Shaping a nanobody against a Bacillus DUF3850 protein

How does a binder grip a surface where acidic side chains, hydrophobic ones and strand backbone lie side by side? Covering nonpolar groups is generally favorable, but polar groups that lose their water need new partners. This is the problem posed by a site on our target, a DUF3850 domain-containing protein from Bacillus.

Target sequence: MDASAIIEFRHVKDLNDKEGDFIFRTTKGVIDADIQDGEFDLWTGDIIPIKTHEGTKNYKVLKVKYNPLNDNNRVYFVAEHEEK

Starting nanobody: EVQLVESGGGVVQPGGSLRLSCAASGFTVSKHSMYWYRQAAGIERELIASIFRSGATLYVDSVKGRFTISRDNSENTMYLQMNSLRAEDTGLYYCAANSGEEDDEGDYWGQGTLVTVSS

Here is the predicted structure of the unmutated complex.
């Protein structure tokens, strides 16, 4: 995944929500600047804080959509993560 | 069975350092994304540092540059190095791991270790 790859986050309630609601879109080059060590690469089950205008909320990656043959772009389907 | 056991908390002066440890059993630390949370009195528990399965690390702004998350696979242990500690860092520190892709069981948590930053 190169620096020009488009990274999109969509909010879903669960895996039955196939489309989700758009949260934000960025590029890998931009989001890598927030990574202290390594490079941006999220997997299912990973928890990421996302900054919103109301503060930071934690989200869990439920699904990653990509086409490795034709498209380096990633869509992360995320749900709000409640710490129990 | 999965267990997480924190240690290394204590009382330290402002500007001081502590290293917290999270010893894991029942799973391999390098195969799971792991997290440090903290909870000050009267405040919701907050996620402060992450180390992902990819090896990438992420921090909230309030600790960035002062705290470092790491792991040692030979000891099956995650660490949080805390430098330049401030009074607002006082709280109970928890390590956590997520069970992975199919998450009906939620997270695994340690019991917490107390950090007090005071004169």

All structures and binding outcomes here are computed, and none is measured. Numbering runs sequentially along each chain rather than by an antibody scheme. Residues belong to the binder unless called the target's, and CDR1, CDR2 and CDR3 are its variable loops.

1. True or false: with asparagine 98 to threonine, the nanobody binds less well than the starting design? False; it is predicted to bind about as well. This CDR3 residue trades a hydrogen bond to target Lys60 for packing against target Ile47, apparently an even exchange. The starting design remains the running best.

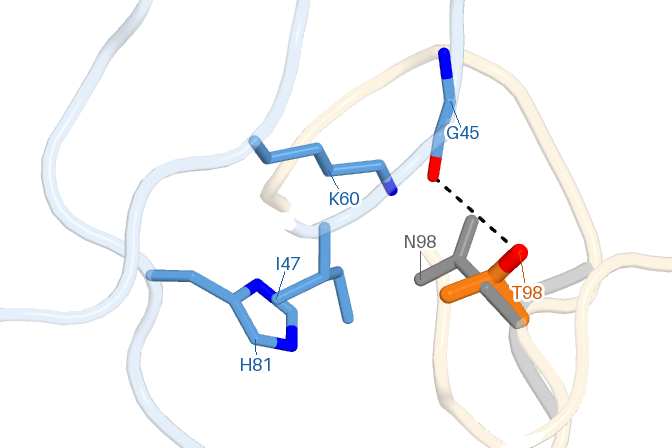
Asparagine 98 to threonine, with the old side chain gray, the new one orange, and target Gly45, Ile47, Lys60 and His81 blue. Each close-up shows one of several predicted models, with close polar atoms joined by dashes; the text goes by what most predictions agree on, which may be fewer bonds.

2. Does the aspartate 104 to proline mutant gain or lose affinity? It loses a great deal of predicted affinity. Asp104 has no lasting target contact here, yet the mutant cannot be placed reliably. Proline restricts the backbone and may distort CDR3.

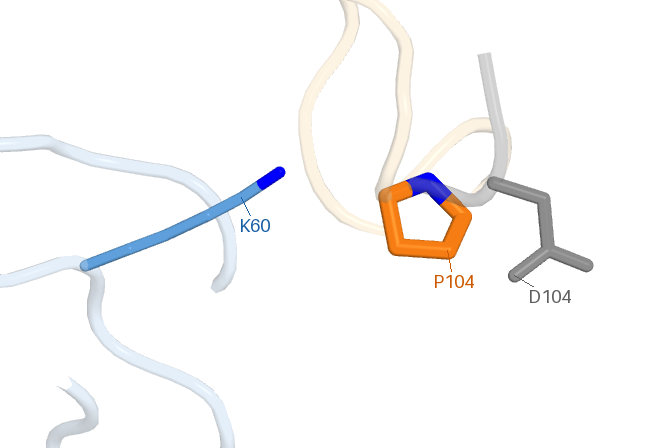
Aspartate 104 to proline, overlaid on the earlier pose, with target Lys60.

3. Does the serine 50 to asparagine mutant bind more tightly than the running best? No, less tightly in the prediction. Ser50 in CDR2 only grazes target Ile47, whereas asparagine hydrogen-bonds to its backbone. Ala56 also meets target Gly38, but Glu101 leaves target Thr44 and Trp109 loses its bond to target Lys84. Fitting the larger residue may shift the binder.

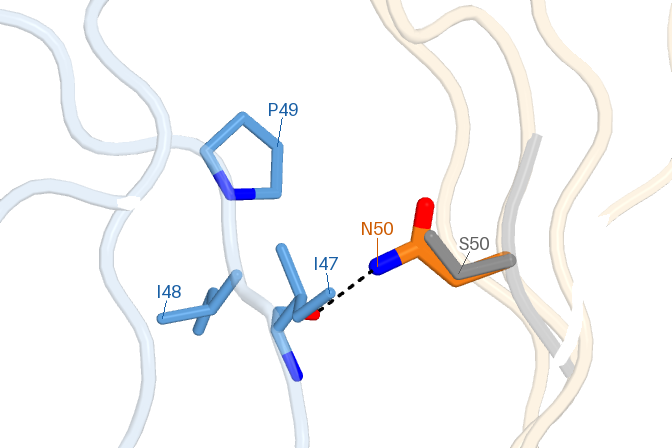
Serine 50 to asparagine, with target Ile47, Ile48 and Pro49.

4. True or false: tyrosine 59 to asparagine weakens binding? False; predicted binding improves, and the mutation is carried forward. Both CDR2 side chains rest against target Gln36, but Ser54 now packs against target Asp41 and Thr57 against target Asp37. The smaller residue may let the loop settle closer.

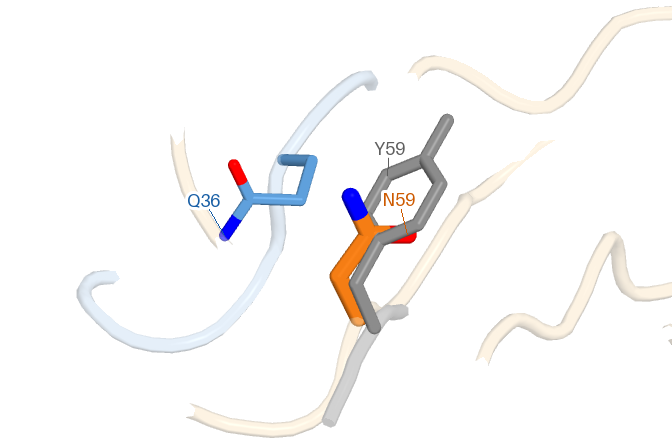
Tyrosine 59 to asparagine, with target Gln36.

5. Does phenylalanine 52 to tyrosine raise or lower affinity? It raises predicted affinity and joins the running best. The CDR2 ring keeps its contacts with target Leu42 and Asp46, and now also touches target Ile47 and hydrogen-bonds to its backbone. The added hydroxyl probably satisfies a polar group on the strand without sacrificing packing.

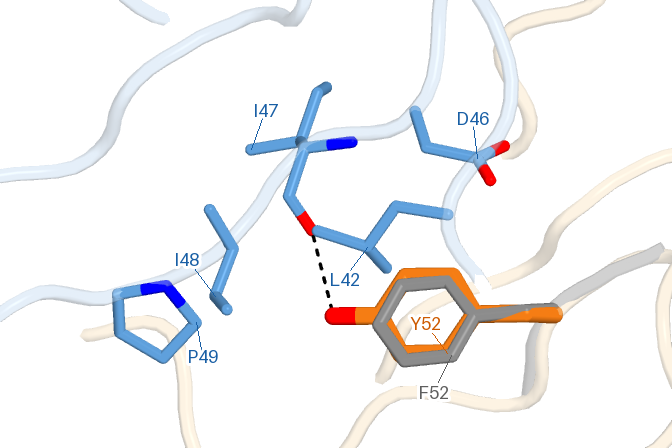
Phenylalanine 52 to tyrosine, with target Leu42, Asp46 and Ile47.

6. Does glutamate 101 to asparagine tighten binding? No, modelled binding weakens. In CDR3, packing against target Thr44 gives way to a backbone hydrogen bond with target Lys60. Asn59 and the Phe67 backbone gain bonds to target Gln36, and Asp104 forms a salt bridge with target Lys60, so the contacts do not readily explain the decline.

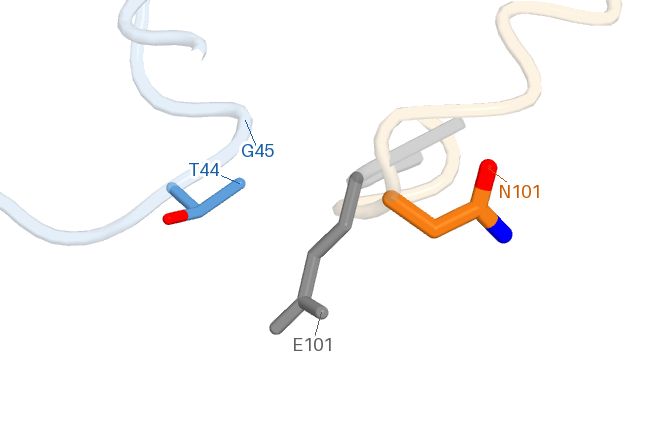
Glutamate 101 to asparagine, with target Thr44 and Gly45.

7. True or false: with arginine 53 to isoleucine, the binder falls behind the running best? True, it is predicted to bind less well. Arg53 in CDR2 lies against target Trp43, bonds to the backbone of target Thr44 and pairs with the charge of target Asp46. Short, nonpolar isoleucine keeps none of this, and Ser54 also loses hold of target Asp41.

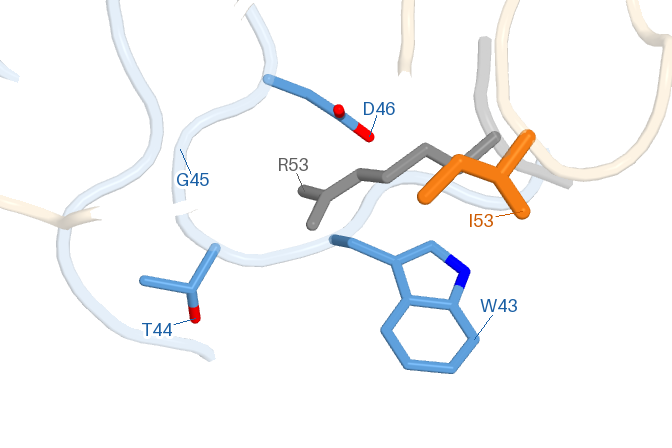
Arginine 53 to isoleucine, with target Trp43, Thr44 and Asp46.

8. Does the glycine 100 to arginine mutant gain or lose affinity? Neither; predicted affinity is roughly conserved, and glycine stays. A CDR3 backbone hydrogen bond to target Lys60 disappears and arginine finds no steady partner, suggesting that this bond contributes little.

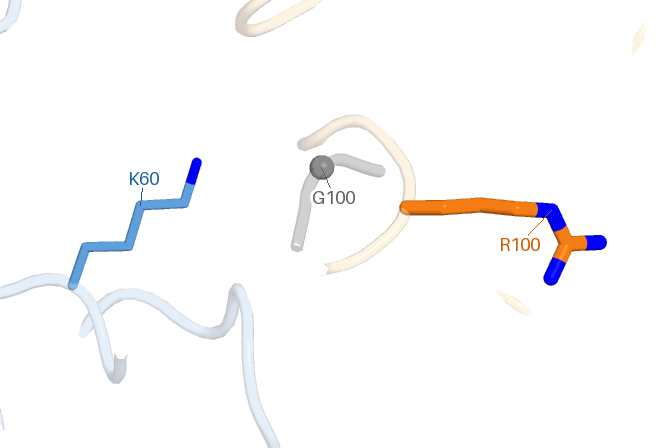
Glycine 100 to arginine, with target Lys60.

9. Does the tyrosine 52 to leucine mutant bind more tightly? No, it is predicted to bind far less tightly, and no dependable complex emerges. Leucine is hydrophobic, but lacks the flat ring that meets target Leu42 and Asp46 and the hydroxyl that reaches target Ile47.

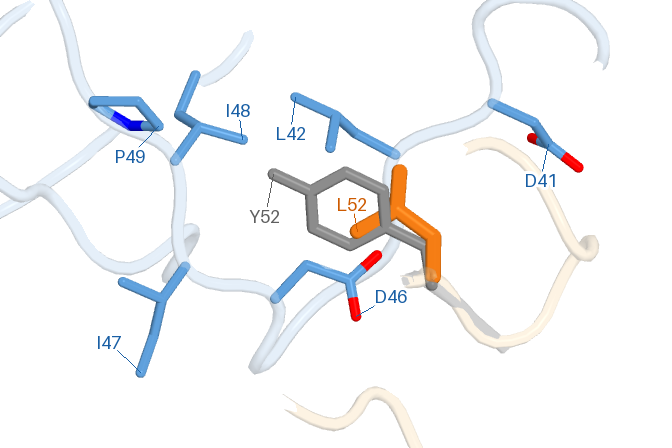
Tyrosine 52 to leucine, with target Leu42, Asp46 and Ile47.

10. True or false: aspartate 107 to alanine weakens binding? True, computed binding is weaker. Alanine cannot keep this CDR3 residue's hydrogen bond to target His81. Thr68 gains a bond to target Gln36, but Asn59 stops packing there and Glu101 leaves target Thr44, so the cost may be spread across the interface.

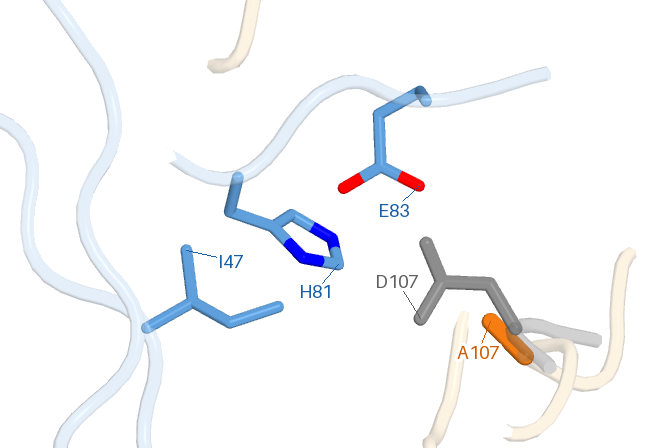
Aspartate 107 to alanine, with target Ile47, His81 and Glu83.

11. Does the glutamate 101 to serine mutant gain or lose affinity? It loses predicted affinity. Like asparagine, serine gives up target Thr44 for a backbone bond to target Lys60. A short side chain may suit this position poorly.

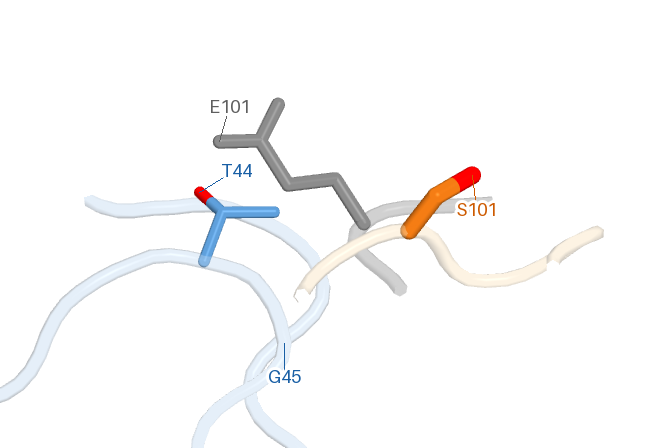
Glutamate 101 to serine, with target Thr44 and Gly45.

12. Does serine 50 to arginine give a tighter binder? No, predicted binding is far weaker, with no trustworthy docked arrangement. Serine just brushes target Ile47 and Pro49. Together with the asparagine mutant, this suggests a cramped spot that accommodates bulk and charge poorly.

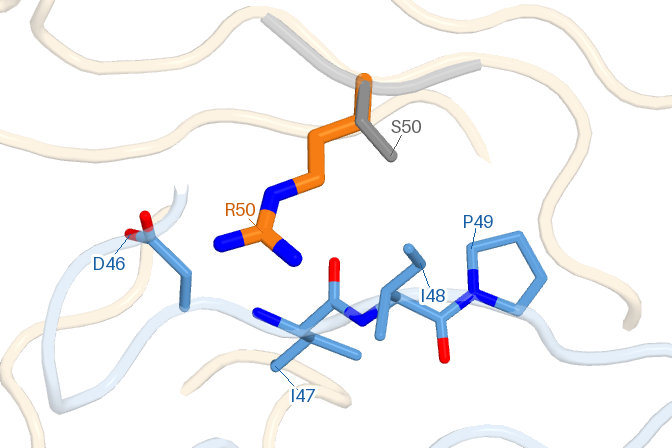
Serine 50 to arginine, overlaid on the earlier pose, with target Asp46, Ile47, Ile48 and Pro49.

13. True or false: with tyrosine 35 to methionine, the nanobody no longer binds as well? True, it is predicted to bind far less well. Tyr35 in CDR1 both presses against target Ile47 and hydrogen-bonds to its backbone. Flexible methionine has neither ring nor hydroxyl, which may explain why its binding position is uncertain.

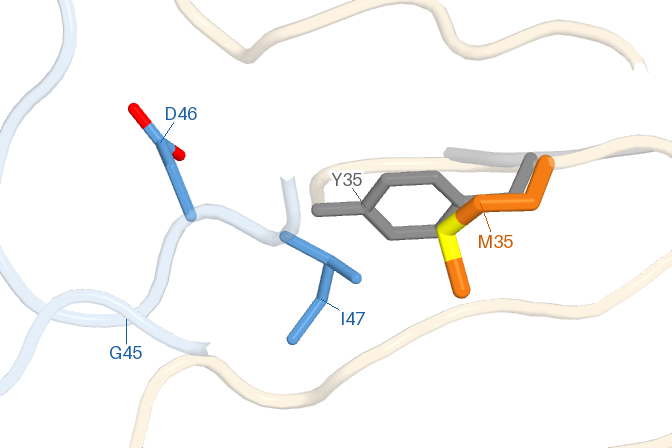
Tyrosine 35 to methionine, with target Gly45, Asp46 and Ile47.

14. Does alanine 56 to methionine raise or lower affinity? It raises predicted affinity and is carried forward. Alanine in CDR2 scarcely reaches the surface, while methionine nestles against target Ile35, Glu39, Phe40 and Leu42. Asn59 gains a bond to target Gln36, though Leu58 leaves target Pro49. Covering this largely hydrophobic patch probably supplies the gain.

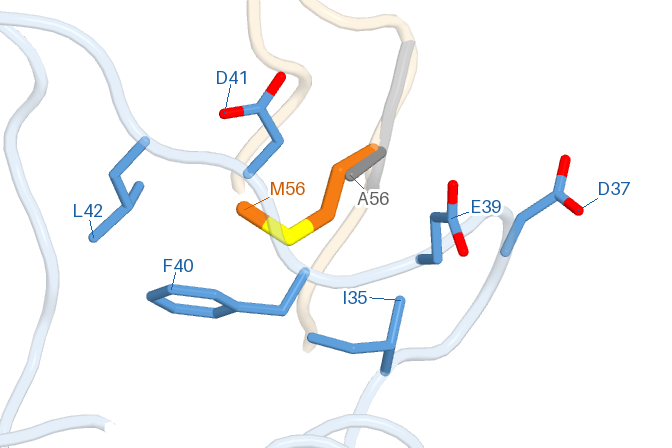
Alanine 56 to methionine, with target Ile35, Glu39, Phe40 and Leu42.

15. Does the tyrosine 52 to glycine mutant bind more tightly than the running best? No, far less tightly in the model, which finds no convincing fit. Removing the side chain probably leaves a gap over target Leu42, Asp46 and Ile47, and may loosen CDR2.

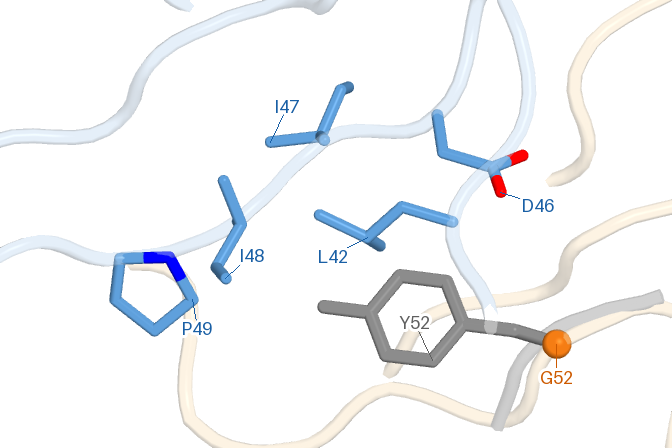
Tyrosine 52 to glycine, with target Leu42, Asp46 and Ile47.

16. True or false: serine 54 to tyrosine weakens binding? True, predicted binding falls. Both CDR2 residues touch target Asp41 and Trp43, but only serine bonds to the former's backbone. Arg53 also loses contact with target Trp43, perhaps crowded out by the ring. A new backbone bond from Glu102 to target Lys60 apparently fails to compensate.

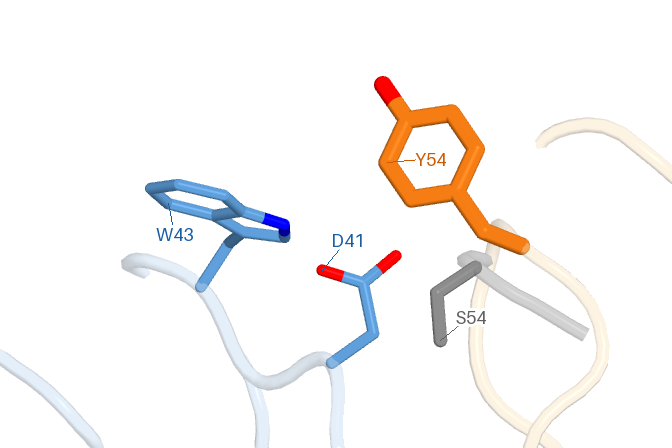
Serine 54 to tyrosine, with target Asp41 and Trp43.

17. Does the tyrosine 52 to isoleucine mutant gain or lose affinity? Its predicted affinity drops sharply. Isoleucine still meets target Leu42 and Asp46, but loses both packing and hydrogen bonding with target Ile47, while Arg53 slips off target Trp43. A branched aliphatic group seems a poor substitute for an aromatic ring here.

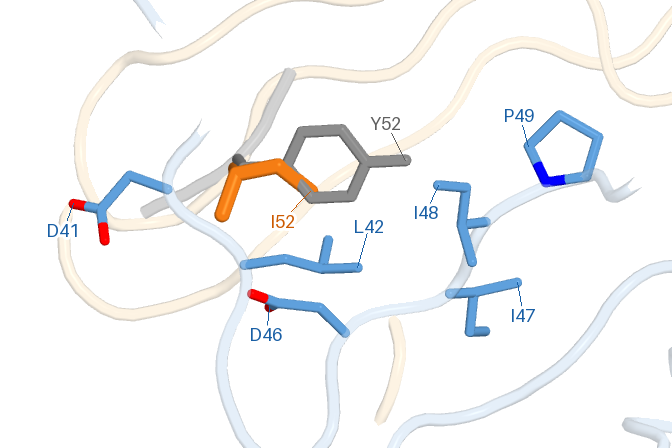
Tyrosine 52 to isoleucine, with target Leu42, Asp46 and Ile47.

18. Does the glutamate 101 to arginine mutant bind more tightly? No, it is predicted to bind about as tightly, and glutamate stays. Arginine swaps target Thr44 for a backbone bond to target Lys60, just as asparagine and serine do, so contacts cannot explain the difference. Length may matter more than charge.

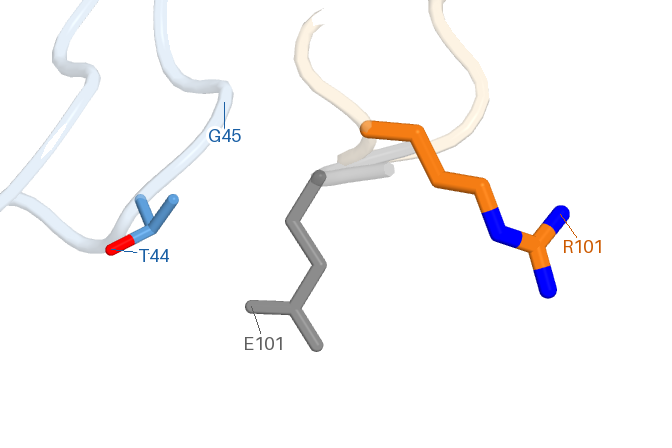
Glutamate 101 to arginine, with target Thr44 and Gly45.

The overall best design combines tyrosine 59 to asparagine, phenylalanine 52 to tyrosine and alanine 56 to methionine, all in CDR2. It is predicted to bind far better than the start, with a confidently modelled interface.

Final sequence: EVQLVESGGGVVQPGGSLRLSCAASGFTVSKHSMYWYRQAAGIERELIASIYRSGMTLNVDSVKGRFTISRDNSENTMYLQMNSLRAEDTGLYYCAANSGEEDDEGDYWGQGTLVTVSS

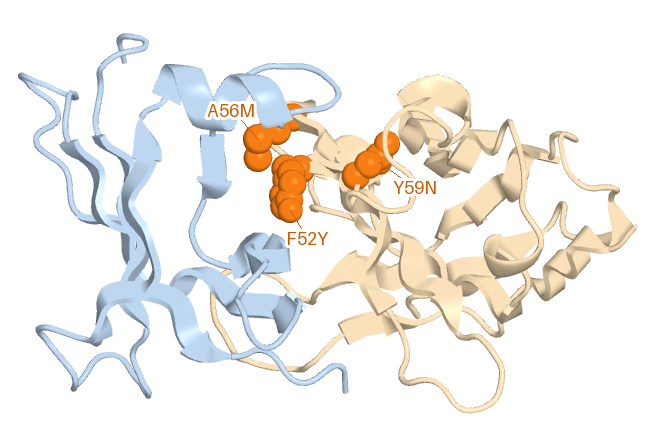
The final complex, with the target pale blue, the binder pale orange and the mutated side chains as orange spheres.

What does this target want from a binder? The predictions favor side chains that combine packing with hydrogen bonds to its backbone: tyrosines at 35 and 52 for target Ile47, a small serine at 54 for target Asp41, and arginine at 53 for target Thr44, with its charge balancing target Asp46. They also favor a long nonpolar methionine at 56 over target Ile35, Phe40 and Leu42, a compact asparagine at 59 beside target Gln36, and aspartate at 107 for target His81. Framework residues Tyr37, Leu47 and Trp109 extend the modelled interface, though no mutant tests them.

The predictions disfavor losing the ring at 35 or 52, adding bulk at 50 or 54, shortening the side chain at 101 and placing proline at 104. Threonine at 98 and arginine at 100 or 101 make little difference. A new hydrogen bond alone does not ensure better predicted binding, so weigh it against what the rest of the interface gives up.